# Fitting a helical minibinder to a tail fiber assembly protein

The surface our binder covers has a patch of strands and loops, flanking helices that offer leucine, alanine and tyrosine side chains, and a helical stretch rich in glutamate. It belongs to a Caudovirales tail fiber assembly family protein from Enterobacteriaceae.

Target sequence: MKYFLDNDGNVFAYEDDGSQDYLIDGKTEISKDKANSILNPPLSQEEITTENEILKSRLRTVADTEIVWRQDAVDAGIATDEETAALSEWKKYRVLLMRVDTAKPVWPTPPGGQAS

Starting binder, 85 residues: SSEDEELLKKSEKLILKRAKRALQKFVFENRELPNFQELLEEFIKEILKALKESEVVFNAFAEYVRKNFVEAYNIDFDEVMRLAQ

Computed backbone of the complex, before any changes:
Amino acid sequence: MKYFLDNDGNVFAYEDDGSQDYLIDGKTEISKDKANSILNPPLSQEEITTENEILKSRLRTVADTEIVWRQDAVDAGIATDEETAALSEWKKYRVLLMRVDTAKPVWPTPPGGQAS
Amino acid sequence: SSEDEELLKKSEKLILKRAKRALQKFVFENRELPNFQELLEEFIKEILKALKESEVVFNAFAEYVRKNFVEAYNIDFDEVMRLAQ
């Protein structure tokens, strides 16, 4: 088995009997150990930050949803006391959430205390 | 907004990179198995099904498979795509 790296950093494994040599063009042959290293890298800071950006966006969407319908209830004059109080808590949460540094996150606890 | 569009593009790039890497790792780990071709087709279908909610990522991954795997491993691309949808 021979291992190859293309210009985009993709790793391939081909037969070493010549049957797949037509696939080699434009690729660099690498060792099995190098291929394994490329396929199993440590997490990069860029990937960690991007994952946190995605999480922050999802948490914001949840907060927006919880705020919008409670704000509608207040605006319509039919909000319960519990809905009005929760609206205030969700608004505070959303402000704290938008302040999170995605490179070094400290996540606020959502209303209801279920962070995880 | 332009921030939401940038995050979407970053997310799509990351998901596509991870899908390609998962396929590359599958080949690296399993290439010598006697039923590799059948296992590869099944794994590609599973990845495509997981990508269905993003047309951009789904199509990009499908093109990656078509370009690099169909000829190399005799994959029935039309059948894999049909079953993944």
């Amino acid at each position: 088995m021979k291992y190859f790296l293309d210009n985009d950093g993709n790793v391939f494994a081909y037969e070493d009997d010549g049957s797949q040599d037509y696939l080699i063009d434009g690729k660099t042959e690498i060792s099995k150990d190098k291929a394994n290293s490329i396929l199993n890298p440590p997490l990069s800071q860029e990937e960690i930050t991007t994952e946190n950006e995605i999480l922050k966006s999802r948490l914001r969407t949840v907060a927006d949803t919880e705020i919008v319908w409670r704000q509608d209830a207040v605006d319509a004059g039919i909000a319960t006391d519990e809905e009005t109080a929760a609206l205030s808590e969700w608004k505070k949460y959303r402000v704290l959430l938008m302040r999170v540094d995605t490179a070094k996150p400290v996540w606020p606890t959502p209303p209801g205390g279920q962070a995880s | 907004s332009s921030e939401d569009e940038e995050l979407l593009k970053k997310s799509e790039k990351l998901i596509l990179k991870r899908a390609k890497r998962a396929l590359q790792k599958f080949v690296f780990e399993n290439r010598e198995l006697p039923n590799f071709q059948e296992l590869l087709e099944e794994f590609i279908k599973e990845i495509l099904k997981a990508l269905k909610e993003s047309e951009v990522v789904f199509n990009a991954f499908a093109e990656y498979v078509r370009k690099n795997f169909v000829e190399a491993y005799n994959i029935d691309f039309d059948e894999v795509m049909r079953l993944a949808q």

The binder meets this surface with helix 1, the loop after it, and helix 3. Every structure and outcome here is computed, and none has been measured in an experiment. Each trial mutates the best design so far and is compared with it.

## Trial 1: S54N

Does S54N weaken or strengthen the predicted grip? Neither, it is essentially unchanged. This binder loop position makes no lasting target contact as serine or asparagine. Elsewhere, binder Arg18 gains a salt bridge to target Glu47 and stops packing against Glu51. We keep serine.

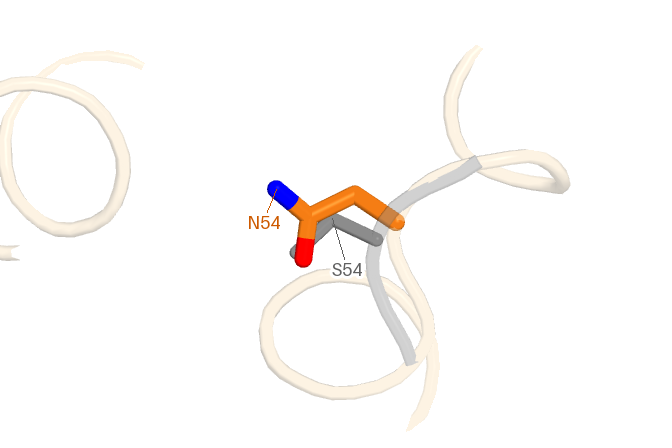
S54N, with the old side chain gray and the new one orange; target residues, blue in these close-ups, are too distant to appear. Each close-up shows one of several predicted models, with close polar atoms joined by dashes; the text goes by what most predictions agree on, which may be fewer bonds.

## Trial 2: E32R

Does E32R compromise predicted binding? Yes, severely, and we discard it. Binder Glu32, in the loop after helix 1, only grazes target Met1, yet with arginine the binder has no reliable placement. So faint a contact cannot explain this. Perhaps reversing the charge unsettles the loop, where binder Arg31 forms a salt bridge with target Glu15.

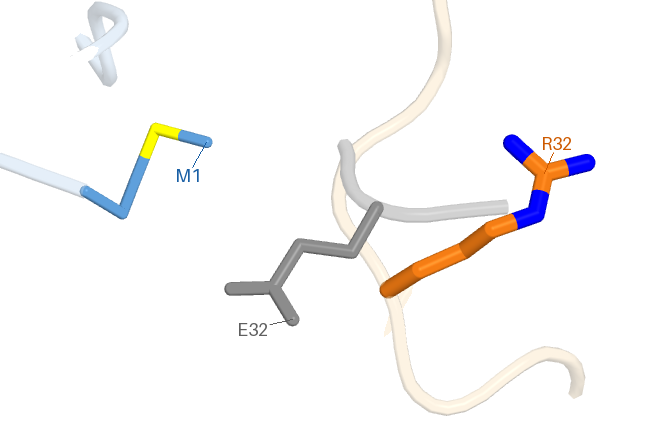
E32R near target Met1, with the variant laid onto the earlier design's pose.

## Trial 3: V57A

In what direction, if any, would V57A move predicted binding? It stays put. Neither valine nor the smaller alanine at this helix 3 position holds a contact with the target, so trimming it takes nothing obvious from the interface. Valine remains.

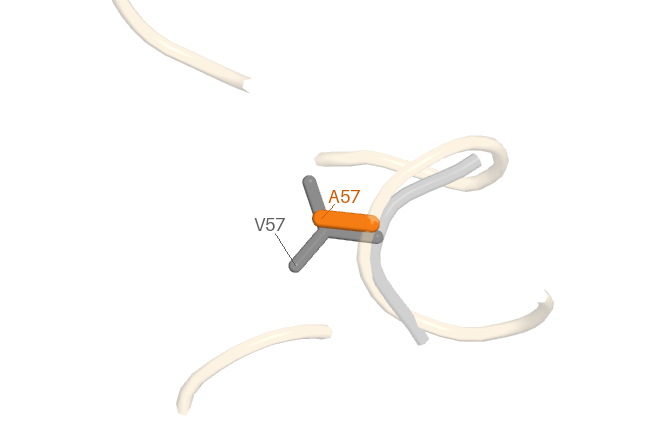
V57A, with no target residue near enough to draw.

## Trial 4: F28Y

Is the modelled grip weaker or stronger with F28Y? It is much the same. Binder Phe28, on helix 1, nestles against target Tyr3, Lys32, Ala35, Asn36 and Leu39. Tyrosine preserves that packing and adds a hydrogen bond to the Lys32 backbone, which may only repay the cost of taking its hydroxyl out of water. We do not adopt it.

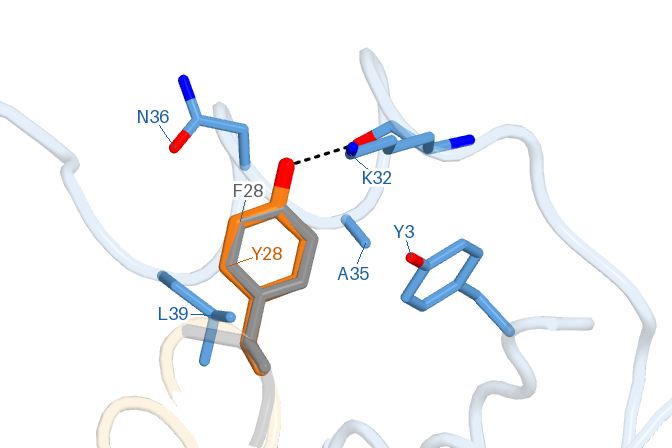
F28Y among target Tyr3, Lys32, Ala35, Asn36 and Leu39.

## Trial 5: E71D

Would E71D harm predicted binding? No, it matches the best design so far. Binder Glu71, on helix 3, rests against target Tyr22. The shorter aspartate still does and also hydrogen-bonds to it, without evident benefit. Glutamate stays.

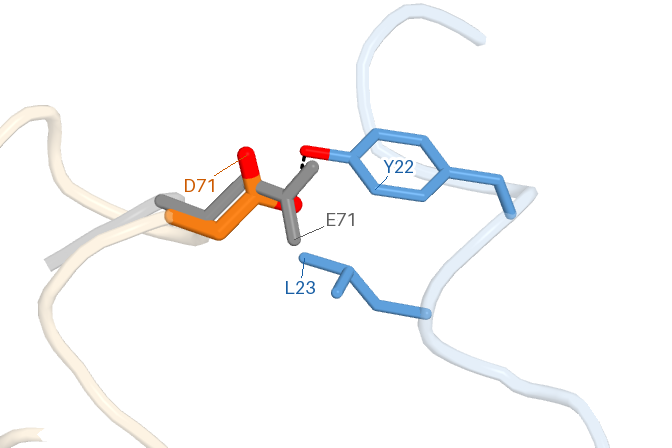
E71D beside target Tyr22 and Leu23.

## Trial 6: K20R

Which way does K20R shift computed binding? Neither way. Binder Lys20, on helix 1, just brushes target Asn10, and arginine keeps the positive charge but finds no regular partner. The salt bridge from binder Arg18 to target Glu47 appears again, with no net gain. We retain lysine.

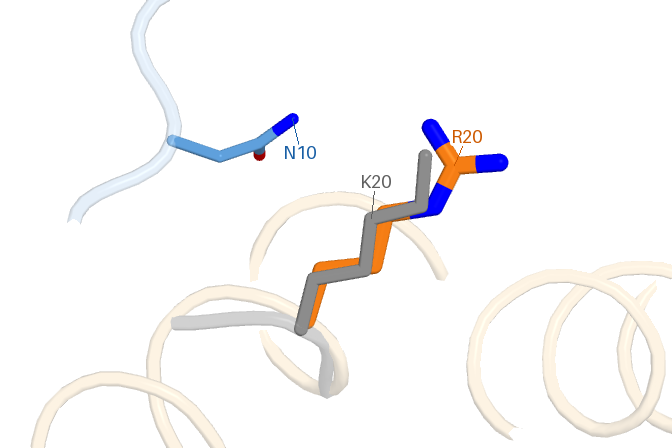
K20R near target Asn10.

## Trial 7: E71M

Does E71M loosen or tighten the expected hold? Neither. Methionine lies against target Tyr22 as the binder's glutamate does, suggesting that this contact does not depend on a negative charge. The mutation is set aside.

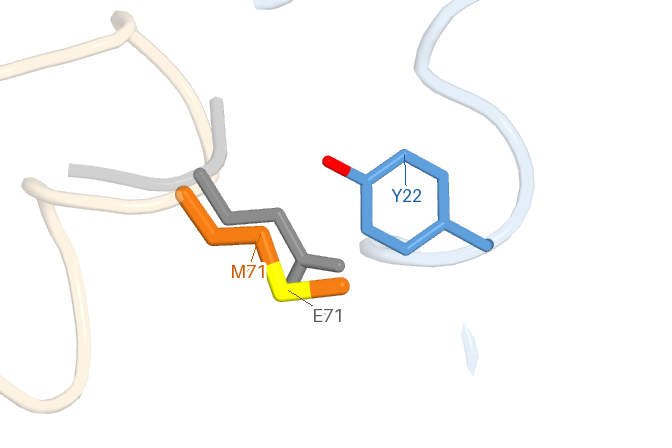
E71M against target Tyr22.

## Trial 8: F28D

Is predicted binding compromised by F28D? Yes, plainly. The binder's aspartate touches and hydrogen-bonds to target Tyr3 but gives up the ring's packing with Lys32, Ala35, Asn36 and Leu39. Binder Arg31 also loses its hydrogen bond to target Gln20. A short, charged side chain probably covers this partly nonpolar patch poorly, so we reject it.

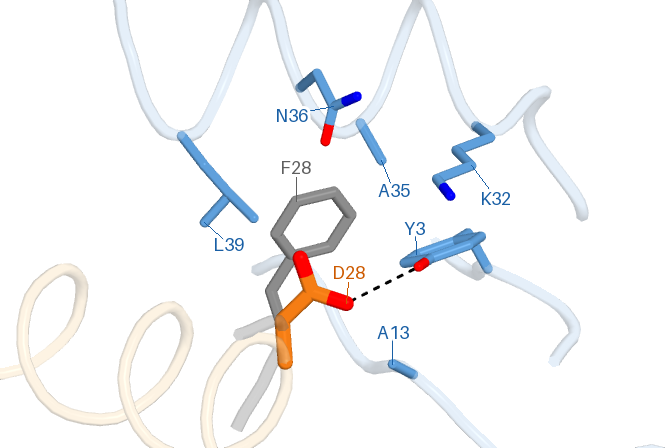
F28D with target Tyr3, Ala13, Lys32, Ala35, Asn36 and Leu39.

## Trial 9: F69V

Where does F69V take predicted binding? Upward, and it joins the best design so far. Binder Phe69, on helix 3, packs against target Phe12, whereas valine has no persistent target contact.

Other contacts rearrange. Binder Arg31 gains a hydrogen bond to the target's Ala13 backbone, and binder Glu71 replaces Ala72 against target Leu23. Binder Arg21 and Tyr64 stop packing against target Leu39 and Asn10, respectively. Removing the bulky ring may let the binder settle more comfortably, though the contacts leave the cause uncertain.

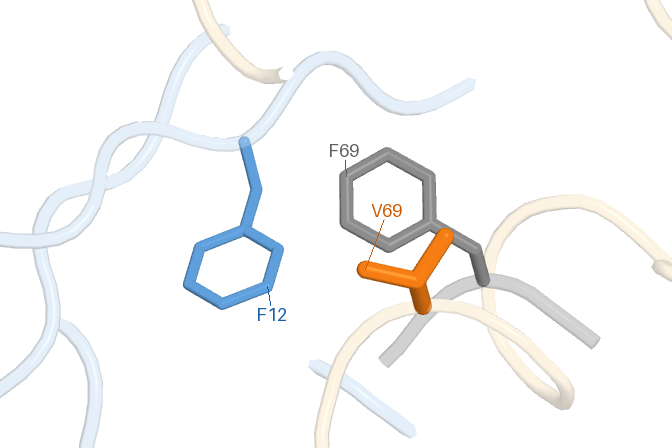
F69V near target Phe12.

## Trial 10: L7I

Does L7I weaken or strengthen the computed grip? It hardly alters it. Early in helix 1, binder Leu7 lies against target Glu53 and Ile54, while isoleucine reaches Ile54 and Ser57. Both offer similar nonpolar bulk to Ile54, which may explain the tie. Leucine stays.

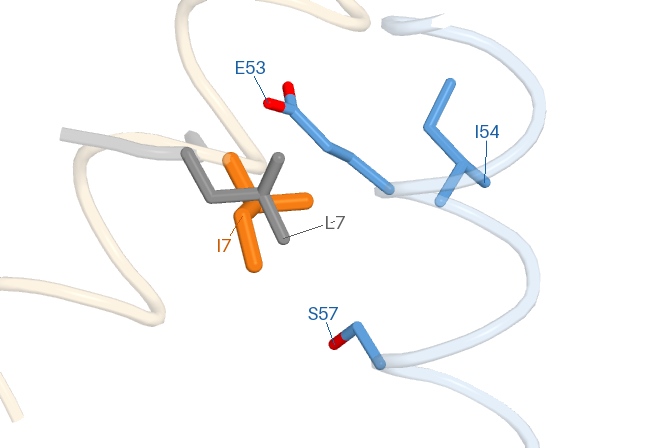
L7I alongside target Glu53, Ile54 and Ser57.

## Trial 11: Y64W

Does Y64W cost any predicted affinity? No, it draws level. Binder Tyr64, on helix 3, now only skims target Asn10. The larger tryptophan packs against that residue and hydrogen-bonds to it, but the closer contact brings no advantage, and we keep tyrosine.

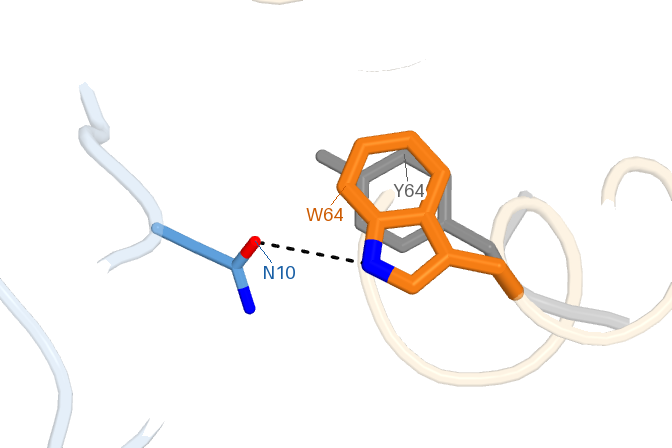
Y64W beside target Asn10.

## Trial 12: E71D

With Val69 in the binder, which way does E71D move modelled binding? It stays where it is. Glutamate now packs against target Tyr22 and Leu23, which aspartate scarcely reaches, while binder Tyr64 regains its packing with target Asn10. Position 71 appears forgiving, and we leave it alone.

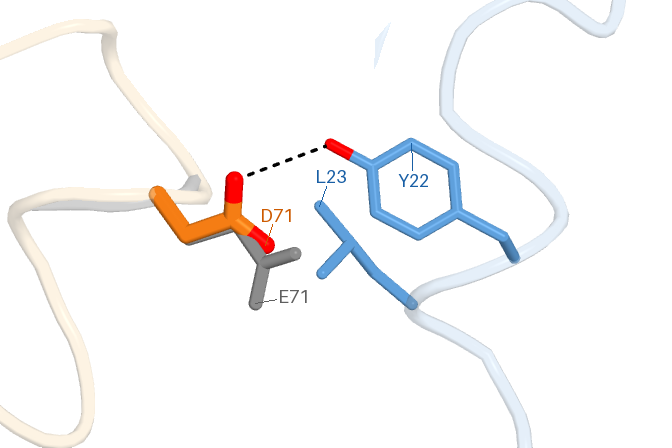
E71D near target Tyr22 and Leu23.

## Trial 13: F28Y

Does F28Y weaken or strengthen the predicted grip of the Val69 binder? Neither. Tyrosine again reproduces phenylalanine's packing and hydrogen-bonds to the target's Lys32 backbone. The hydroxyl seems tolerated but unrewarded, and is not carried forward.

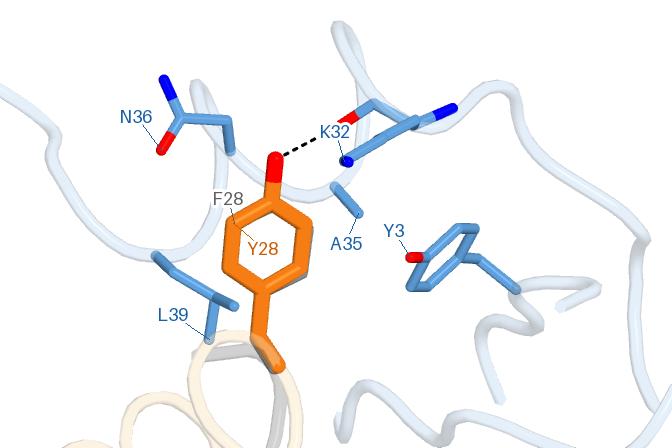
F28Y surrounded by target Tyr3, Lys32, Ala35, Asn36 and Leu39.

## Trial 14: Y73L

Does Y73L undermine expected binding? Yes, by a large margin. Binder Tyr73, on helix 3, hydrogen-bonds to the backbone of target Ala13. Leucine has no hydroxyl and makes no lasting target contact.

Binder Arg31 also loses its hydrogen bond and packing with Ala13, and binder Glu71 leaves target Leu23, although binder Tyr64 gains packing with target Asn10. We can infer that Tyr73 helps organize this region, so it stays.

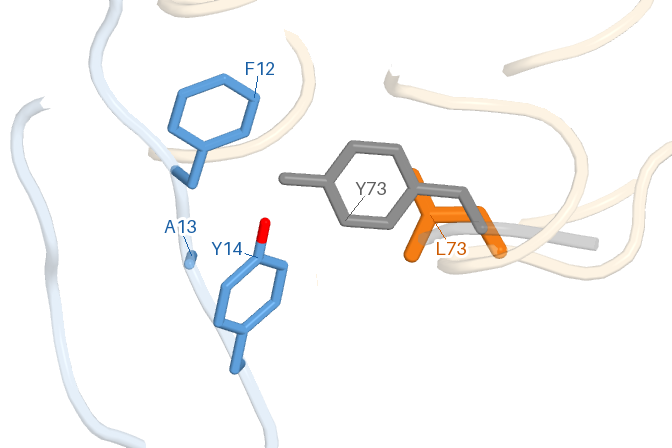
Y73L near target Phe12, Ala13 and Tyr14.

## Trial 15: F28L

In what direction would F28L send predicted binding? Upward, making this the best design so far. The binder's leucine keeps phenylalanine's contacts with target Tyr3, Ala35, Asn36 and Leu39, giving up Lys32.

Along helix 1, binder Arg21 now packs against target Leu39 and Pro41, and binder Gln24 against Leu39. In exchange, Arg21 loses its hydrogen bond to the target's Gly9 backbone, and binder Leu14 leaves target Thr50. Leucine probably covers the patch, as aspartate cannot, while letting the helix sit closer to Leu39 than either ring does.

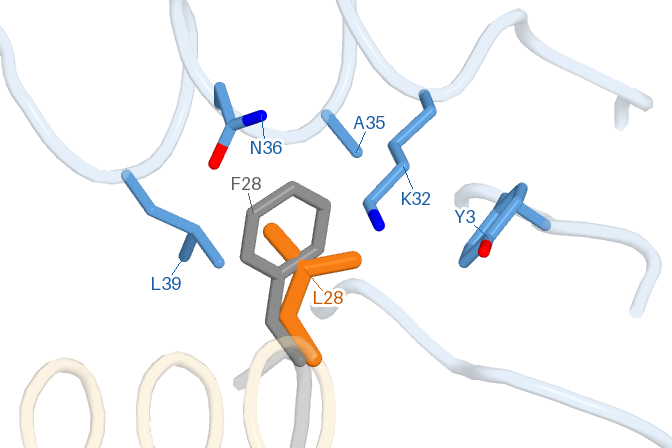
F28L among target Tyr3, Lys32, Ala35, Asn36 and Leu39.

## Trial 16: Y64W

With Leu28 in the binder, is the modelled grip weaker or stronger after Y64W? It is about equal. Tryptophan again turns tyrosine's glancing contact with target Asn10 into packing and a hydrogen bond. However, binder Gln24 loses those same interactions with Asn10, and binder Asn68 leaves target Phe12. The gains and losses may cancel, and we keep tyrosine.

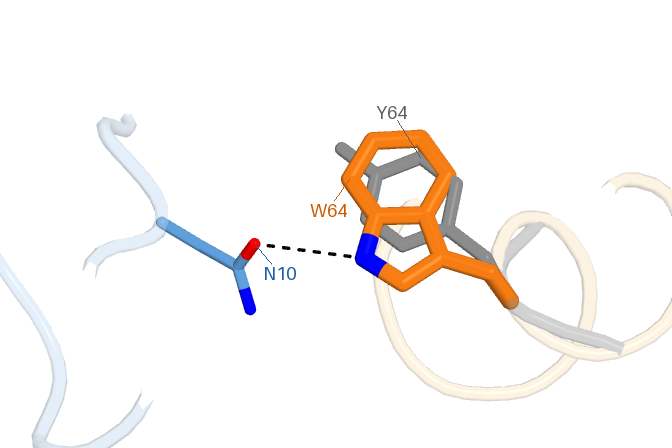
Y64W next to target Asn10.

## The resulting design

The best design overall carries F28L+F69V. It is predicted to bind far better than the starting binder, with a confidently modelled interface.

Final sequence: SSEDEELLKKSEKLILKRAKRALQKFVLENRELPNFQELLEEFIKEILKALKESEVVFNAFAEYVRKNVVEAYNIDFDEVMRLAQ

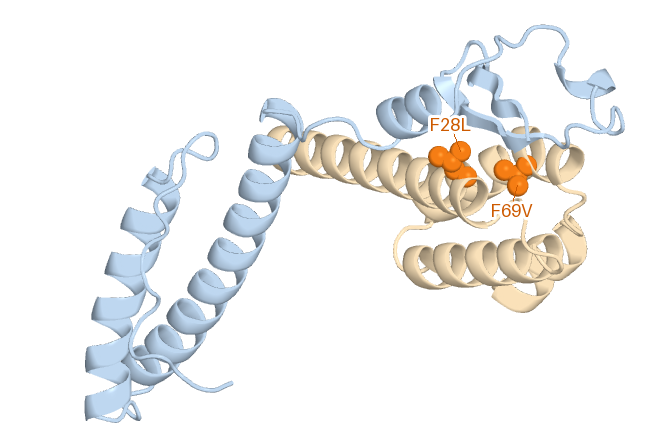
The final complex, with the target pale blue, the binder pale orange and the side chains of F28L+F69V as orange spheres.

## What does this target want from a binder?

The predictions favor a nonpolar side chain at binder position 28, facing target Tyr3, Ala35, Asn36 and Leu39. Leucine does best of those tried, aromatic rings serve, and aspartate is one to avoid. At binder position 69, they prefer valine to phenylalanine, despite the lost contact with target Phe12.

They also favor keeping binder Tyr73, hydrogen-bonded to the target's Ala13 backbone, and Glu32 in the loop. Leucine at the former or arginine at the latter brings a large predicted loss.

Other binder residues carry the modelled interface but were never varied, so their requirements are inferred. Positively charged Lys10 pairs with target Glu53, and Arg18 with Glu47 and Glu51. Arg31 pairs with target Glu15 and hydrogen-bonds to Ala13 and Gln20. Gln24 and Lys25 combine polar tips with packing against target Leu39, bonding to Asn10 and Asn40, respectively.

Binder positions 7, 20, 54, 57, 64 and 71 tolerate the substitutions tried. The predictions give little reason to chase an extra hydrogen bond for its own sake, and seem to favor side chains that let the whole interface fit.